Student: The target is a VOC domain-containing protein from the Terrabacteria group, and its partner is a 65-residue minibinder.

Target sequence: MTTLKFHHIGRPVSLATIADNPATKYSSLFDMYSLDQQNDLTIPIELHAFGPNCSLDPLIQEQFHVAFTVDDIETALQGQEIIMSLYEPFKGYRCAMVLENGQPVELIETSLSEREIWGDGIFRNSVLYPDGDQR

Starting design: MDREIAERFVKGLEIALEDAKRDPKRRPNAANLIAFALVLITDDEELRRRIRELYREIMEEIRRQ

This is the structural model for those sequences.
């Protein structure tokens, strides 16, 4: 049995909500904007807005998702309805999304620390952010 | 699930609930998310009580539609 450890909630928002925030990241892979909302309440919320060319499943674009880390993502995916195929957005971080009783669930297998995931490490010219931070 | 991590999950559910109150089309998803947390959090009665309260609240919103 795969142990699930809560990681974050993904919250779809309008583009106007996050587009002007200088910390908002853009993925040309999915035409998707992301803002990692770290706040003084330490609630790990990731905000997403989606452009018209986003290829992700409509449920991912419209619904909250919950993300968990797992020890062995390939085992955790056995028998699941996959709505975003397993891939490696960052070195050391693999993820997929499944549908569990109508609920979008992200599964994450990672060797990265929380600081690496939520901090500036995301700008390493990753699969998810191929354009990186050109500053 | 570690208590600190479970507490953060429950706080996230509260945010999802409040968003779903303002957006009726998200209420079924919020209800599923809250119920899913109750399946996963099995050994903390205080948190389980809070989750059940959230579930009653979202189901009442759905029933009023």
């Amino acid at each position: 049995m795969t142990t699930l450890k809560f990681h974050h909630i993904g919250r779809p928002v309008s583009l106007a909500t996050i587009a002007d925030n200088p910390a908002t990241k853009y993925s040309s892979l999915f035409d998707m904007y992301s803002l990692d909302q770290q706040n003084d309440l330490t609630i790990p919320i990731e905000l997403h807005a989606f452009g018209p060319n986003c290829s992700l499943d409509p449920l991912i674009q419209e619904q909250f998702h919950v993300a968990f880390t797992v020890d062995d993502i390939e085992t955790a995916l056995q028998g699941q309805e996959i709505i975003m195929s397993l891939y490696e957005p960052f070195k050391g971080y693999r993820c997929a999304m499944v549908l569990e009783n109508g609920q979008p669930v992200e599964l994450i297998e990672t060797s990265l620390s929380e600081r690496e995931i939520w901090g500036d490490g995301i700008f390493r010219n990753s699969v998810l952010y191929p354009d990186g931070d050109q500053r | 699930m570690d208590r600190e991590i479970a507490e953060r999950f429950v706080k996230g559910l509260e945010i999802a609930l409040e968003d779903a109150k303002r957006d009726p089309k998200r209420r079924p998803n919020a209800a599923n998310l809250i119920a899913f947390a109750l399946v996963l959090i099995t050994d903390d009665e205080e948190l389980r009580r809070r989750i059940r309260e959230l579930y009653r609240e979202i189901m009442e919103e759905i029933r009023r539609q």

Where do they meet?

Tutor: The binder's first two helices lie against target strands bearing F6, I9, R11, V66, F68, E100 and Q103, and against loop residues such as I43 and F64. Every structure and binding effect here is computed rather than measured.

Student: What does the first round, A16W with N32Y, do to the starting design?

Tutor: It ranks lower. Originally, A16 in helix 1 rests against target F64, and N32 in helix 2 hydrogen-bonds to the backbone of target N101. The variant has no reliable pose, so crowding by either large ring is only a guess.

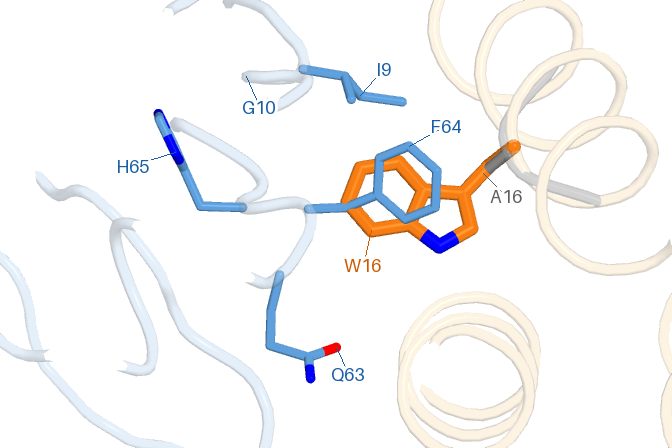
A16W is laid onto the starting pose near target I9 and F64, with the old side chain gray, the new one orange and target residues blue. Throughout, dashed lines are the polar contacts of just the one model drawn; only those that persist from model to model count as bonds in the text.

Student: What about N29S with N32T?

Tutor: The predicted effect is negative. Binder N29, in helix 2, touches target Q63 and F64 and hydrogen-bonds to Q103 and the F64 backbone. The new contacts are uncertain, and this round cannot separate the two substitutions.

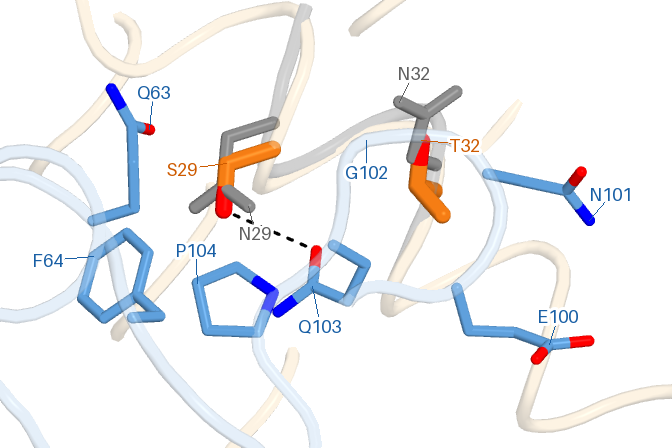
N29S and N32T are shown with target Q63, F64, N101 and Q103.

Student: And F9R alone?

Tutor: That is a poorer predicted binder. F9, in helix 1, sits against target F6, V66 and F68. Arginine cannot be placed with confidence, but its charge probably suits this hydrophobic patch badly.

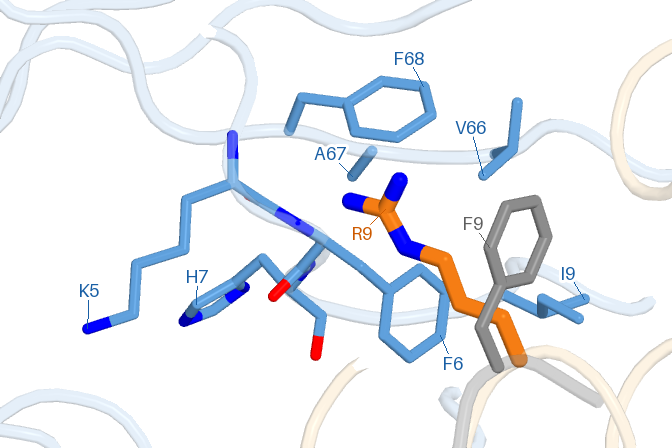
F9R is overlaid on the starting pose beside target F6, V66 and F68.

Student: How does R22A with N32T fare?

Tutor: It ranks lower, with no dependable pose. Alanine removes a helix 1 charge close to the likewise positive target R11, which might seem helpful. N32T appears in both this pair and an earlier poorer one, making it a suspect, though it is never tested alone.

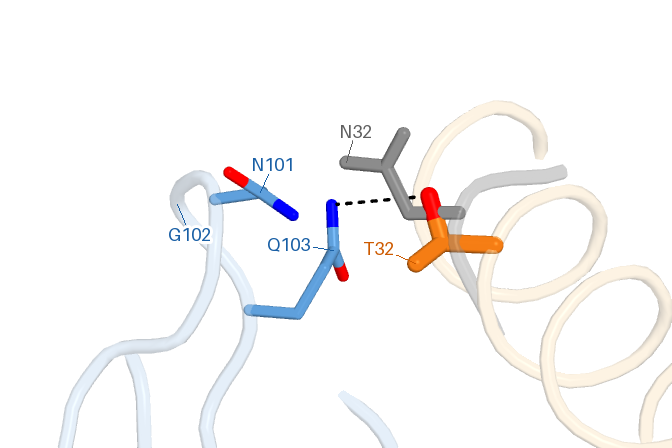
N32T is shown near target N101, G102 and Q103.

Student: What happens with F9I and L13V?

Tutor: The predicted effect is negative. Binder L13, also in helix 1, only grazes target I9. Both substitutions shrink hydrophobic side chains and may loosen packing, but the variant's placement is too uncertain to tell.

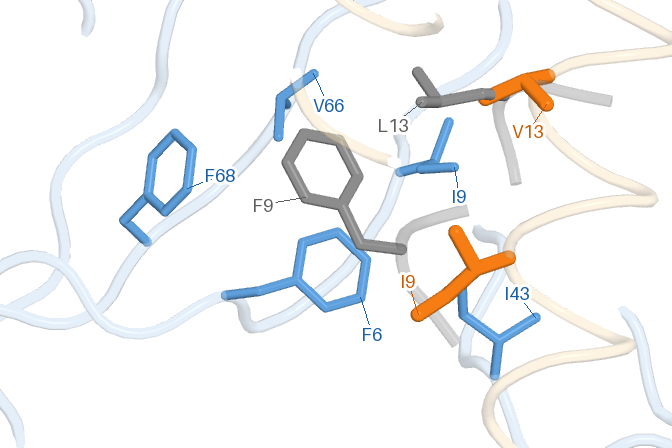
F9I and L13V appear with target F6, I9, V66 and F68.

Student: And A16S with L33R?

Tutor: This ranks lower, so the starting design remains the current lead. L33, in helix 2, lies against target V66 and Q103, and its backbone hydrogen-bonds to Q103. No clear pose emerges; either substitution may put a polar group where nonpolar packing is preferred.

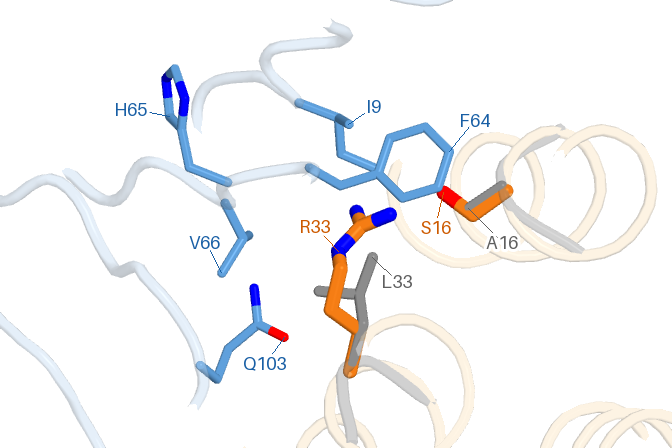
L33R and A16S are laid onto the starting pose near target F64, V66 and Q103.

Student: What does R8K with A16V do?

Tutor: It ranks far higher and becomes the current lead. In helix 1, R8 touches target P44, whereas K8 meets F6 and T42. Binder V16 keeps alanine's contact with target F64 and also reaches I9. Valine plausibly fills a hydrophobic gap, but the credit cannot be divided between the substitutions.

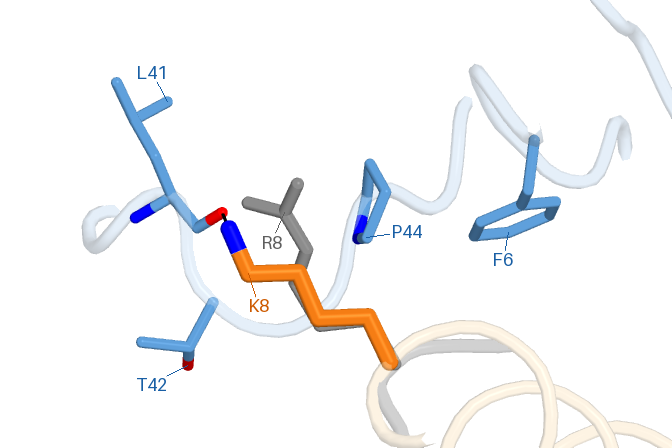
R8K is shown with target F6, T42 and P44.

Student: On that background, what about D19I?

Tutor: The predicted effect is strongly negative. D19, in helix 1, forms a salt bridge with target R11 and touches F64. The variant has no trustworthy pose, and a branched, nonpolar side chain is probably a poor neighbor for that arginine.

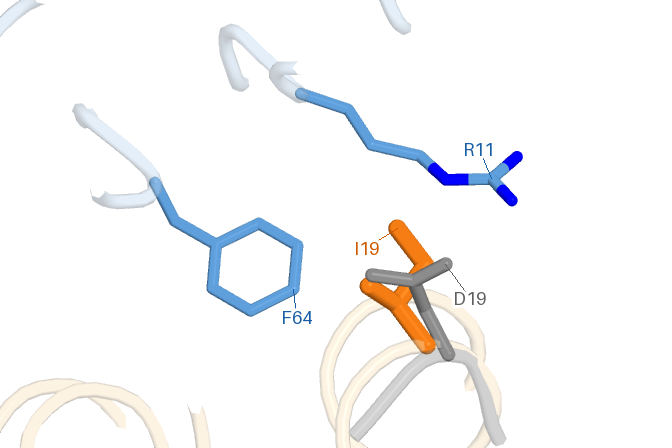
D19I is overlaid on the earlier pose beside target R11 and F64.

Student: And N29S by itself?

Tutor: It gives a far better predicted binder and is carried forward. Serine keeps the contact with target Q63 and the hydrogen bond to the F64 backbone, while giving up asparagine's bonds to Q63 and Q103. Elsewhere, binder L33 gains target F64, binder D19 trades F64 for a hydrogen bond to target Q37, binder M1 shifts from target F6 to F68, and binder F9 loses F68. The smaller residue may let the helices settle differently. Its earlier showing could reflect N32T or the different background.

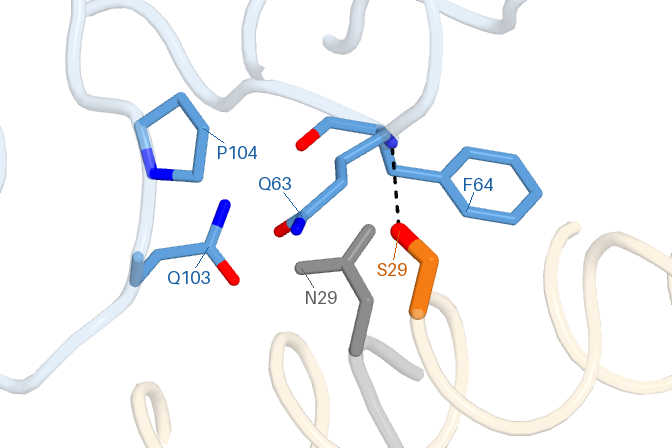
N29S appears beside target Q63, F64 and Q103.

Student: What comes of D19Q with R26L?

Tutor: The ranking is about the same, so the current lead stays. Binder Q19 still lies against target R11, without the salt bridge or the bond to Q37. In helix 2, L26 keeps arginine's packing against target P12 and F64 but loses its hydrogen bonds to the P12 and E62 backbones. The salt bridge therefore seems dispensable, at least in this pairing.

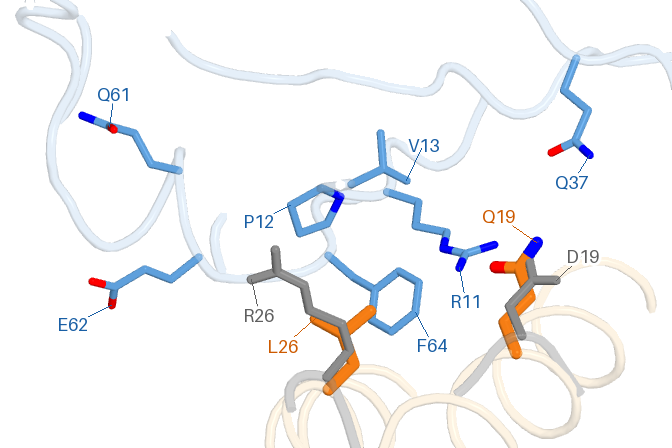
R26L and D19Q are shown with target R11, P12, Q37, E62 and F64.

Student: How about V16W with D19T?

Tutor: That ranks far lower and cannot be placed reliably. Tryptophan may overfill valine's space by target I9 and F64, while threonine lacks aspartate's charge for target R11. Either could be responsible.

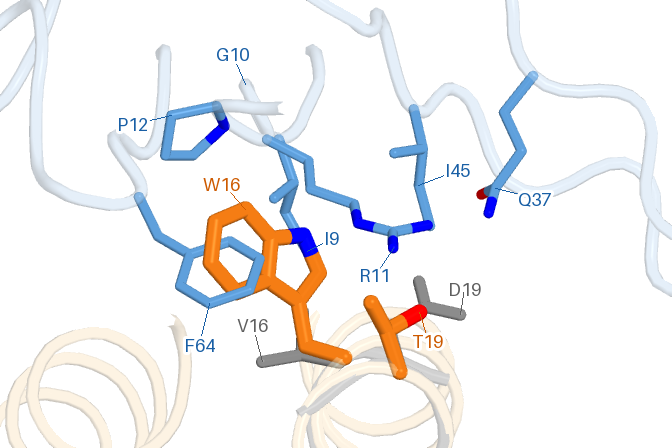
V16W and D19T are laid onto the earlier pose near target I9, R11 and F64.

Student: And M1Y with V16I?

Tutor: It is a poorer predicted binder. M1, at the binder's looped tip, touches target F68, whereas tyrosine finds no lasting partner. Binder I16 meets target I9 and F64 just as valine does. The lost contact or the extra bulk might explain the drop.

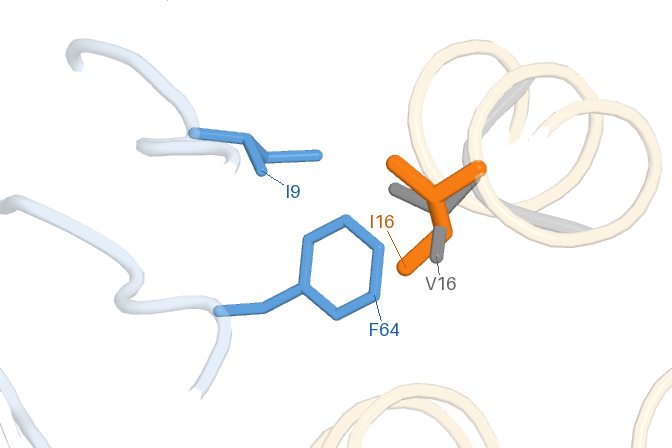
V16I is shown against target I9 and F64.

Student: What is the effect of D19G with A30S?

Tutor: The predicted effect is strongly negative, and the pose is unresolved. Glycine removes the side chain that engages target R11 and Q37, and it tends to destabilize helices. Serine adds polarity where A30, in helix 2, touches target F64. Both are plausible costs.

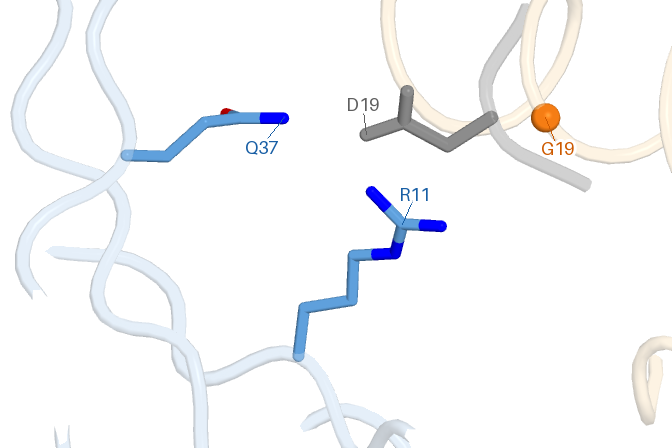
D19G is overlaid on the earlier pose with target R11 and Q37.

Student: What about R26L alone?

Tutor: It ranks about level with the current lead and is not kept. Packing against target P12 and F64 again survives, while the backbone hydrogen bonds go, as does the bond from binder D19 to target Q37. This suggests that nonpolar contact is enough at position 26.

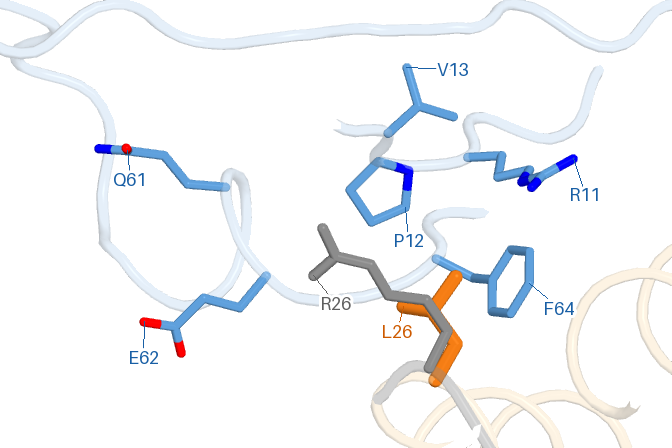
R26L appears with target P12, E62 and F64.

Student: And V16Y?

Tutor: That is a far poorer predicted binder, with no credible pose. As a lone substitution, it supports the inference from the tryptophan pairs that the space by target I9 and F64 is too small for an aromatic ring.

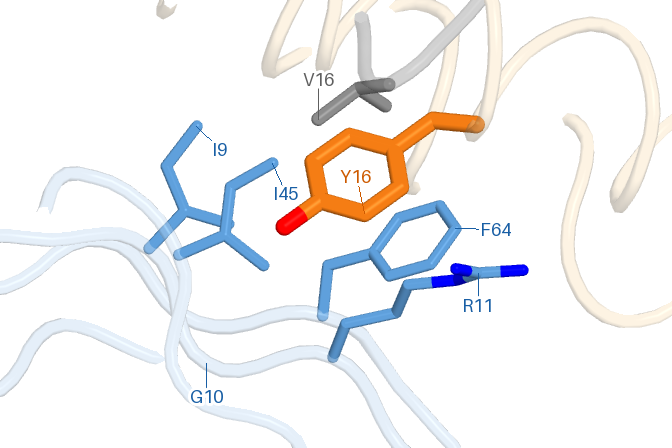
V16Y is shown near target I9, I45 and F64.

Student: How does I5S with V39R do?

Tutor: It ranks higher, and both substitutions join the current lead. In helix 1, S5 keeps isoleucine's contacts with target K5 and F6 and adds a hydrogen bond to the F6 backbone. In helix 2, V39 hardly reaches target N101, whereas the longer, positive R39 forms a salt bridge with target E100. Binder F9 also regains target F68, and binder L40 picks up target L4. Either new polar interaction could contribute.

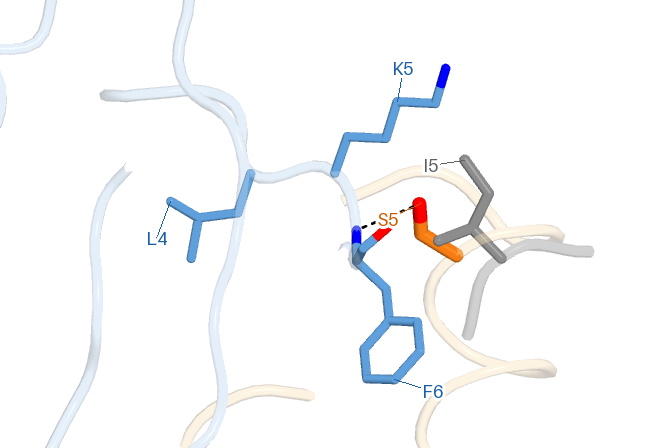
I5S is shown beside target L4, K5 and F6.

Student: What follows from F36Y with R39N?

Tutor: The predicted effect is neutral, so neither is kept. F36, in helix 2, lies across target V66, F68, E100, Q103 and V105. Tyrosine loses F68 but hydrogen-bonds to E100, while binder N39 gives up the salt bridge and makes no stable contact. The gain and losses may offset each other.

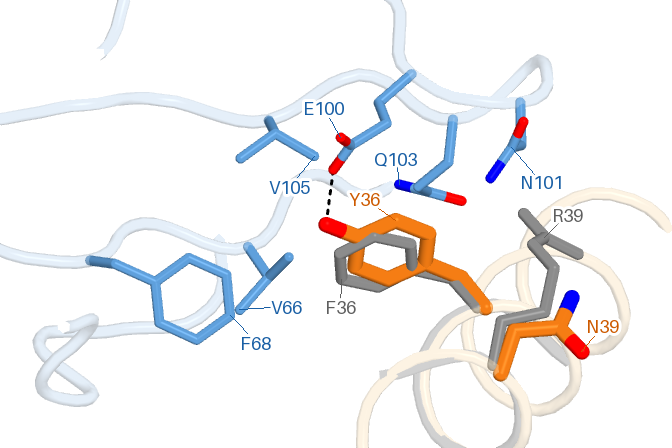
F36Y and R39N appear with target V66, F68, E100 and V105.

Student: And F9L?

Tutor: The ranking is essentially unchanged, and the current lead keeps F9. Phenylalanine touches target F6, I9, V66 and F68; leucine retains only F6, while binder K8 gains target I43. The contacts do not explain why so little changes.

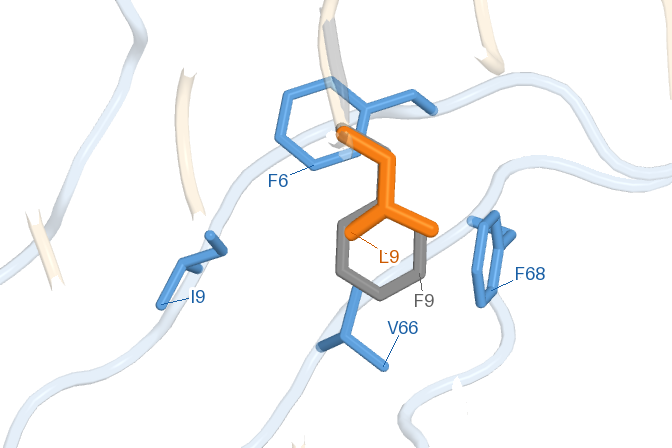
F9L is shown with target F6, I9, V66 and F68.

Student: Which design ranks highest overall?

Tutor: The one carrying I5S, R8K, A16V, N29S and V39R. It is a far better predicted binder than the start, with a confidently modelled interface.

Its sequence: MDRESAEKFVKGLEIVLEDAKRDPKRRPSAANLIAFALRLITDDEELRRRIRELYREIMEEIRRQ

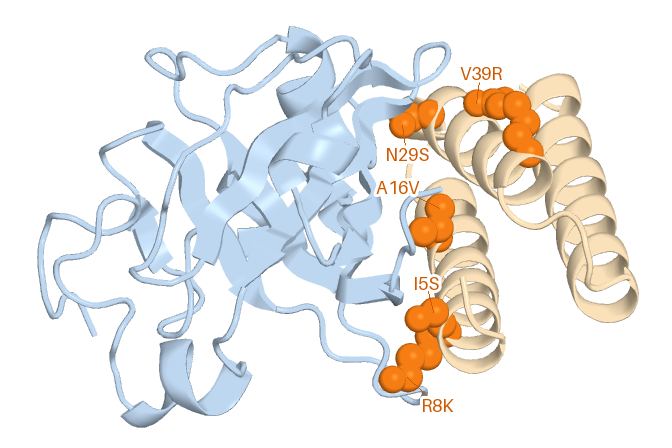
The whole final complex shows the target in pale blue and the binder in pale orange, with side chains that differ from the start as orange spheres.

Student: So what does this target want from a binder?

Tutor: The predictions favor a hydrophobic center. Binder F9, L33 and F36 cover the target strands around V66, with leucine tolerated at 9, while binder I15 lies against target I43 and I45. Position 16 appears to need a compact nonpolar side chain, such as valine, against target I9 and F64.

Around that center, they favor serine at 29, bonded to the target's F64 backbone, and aspartate at 19 beside target R11, with glutamine tolerated alongside R26L. Position 26 accepts arginine or leucine. Serine at 5 and arginine at 39 are favored as a pair, reaching the target's F6 backbone and E100.

They argue against aromatic rings at 16, arginine at 9 and isoleucine at 19. Glycine or threonine at 19, arginine at 33 and replacements for binder N32 also look risky, though that evidence comes only from paired substitutions.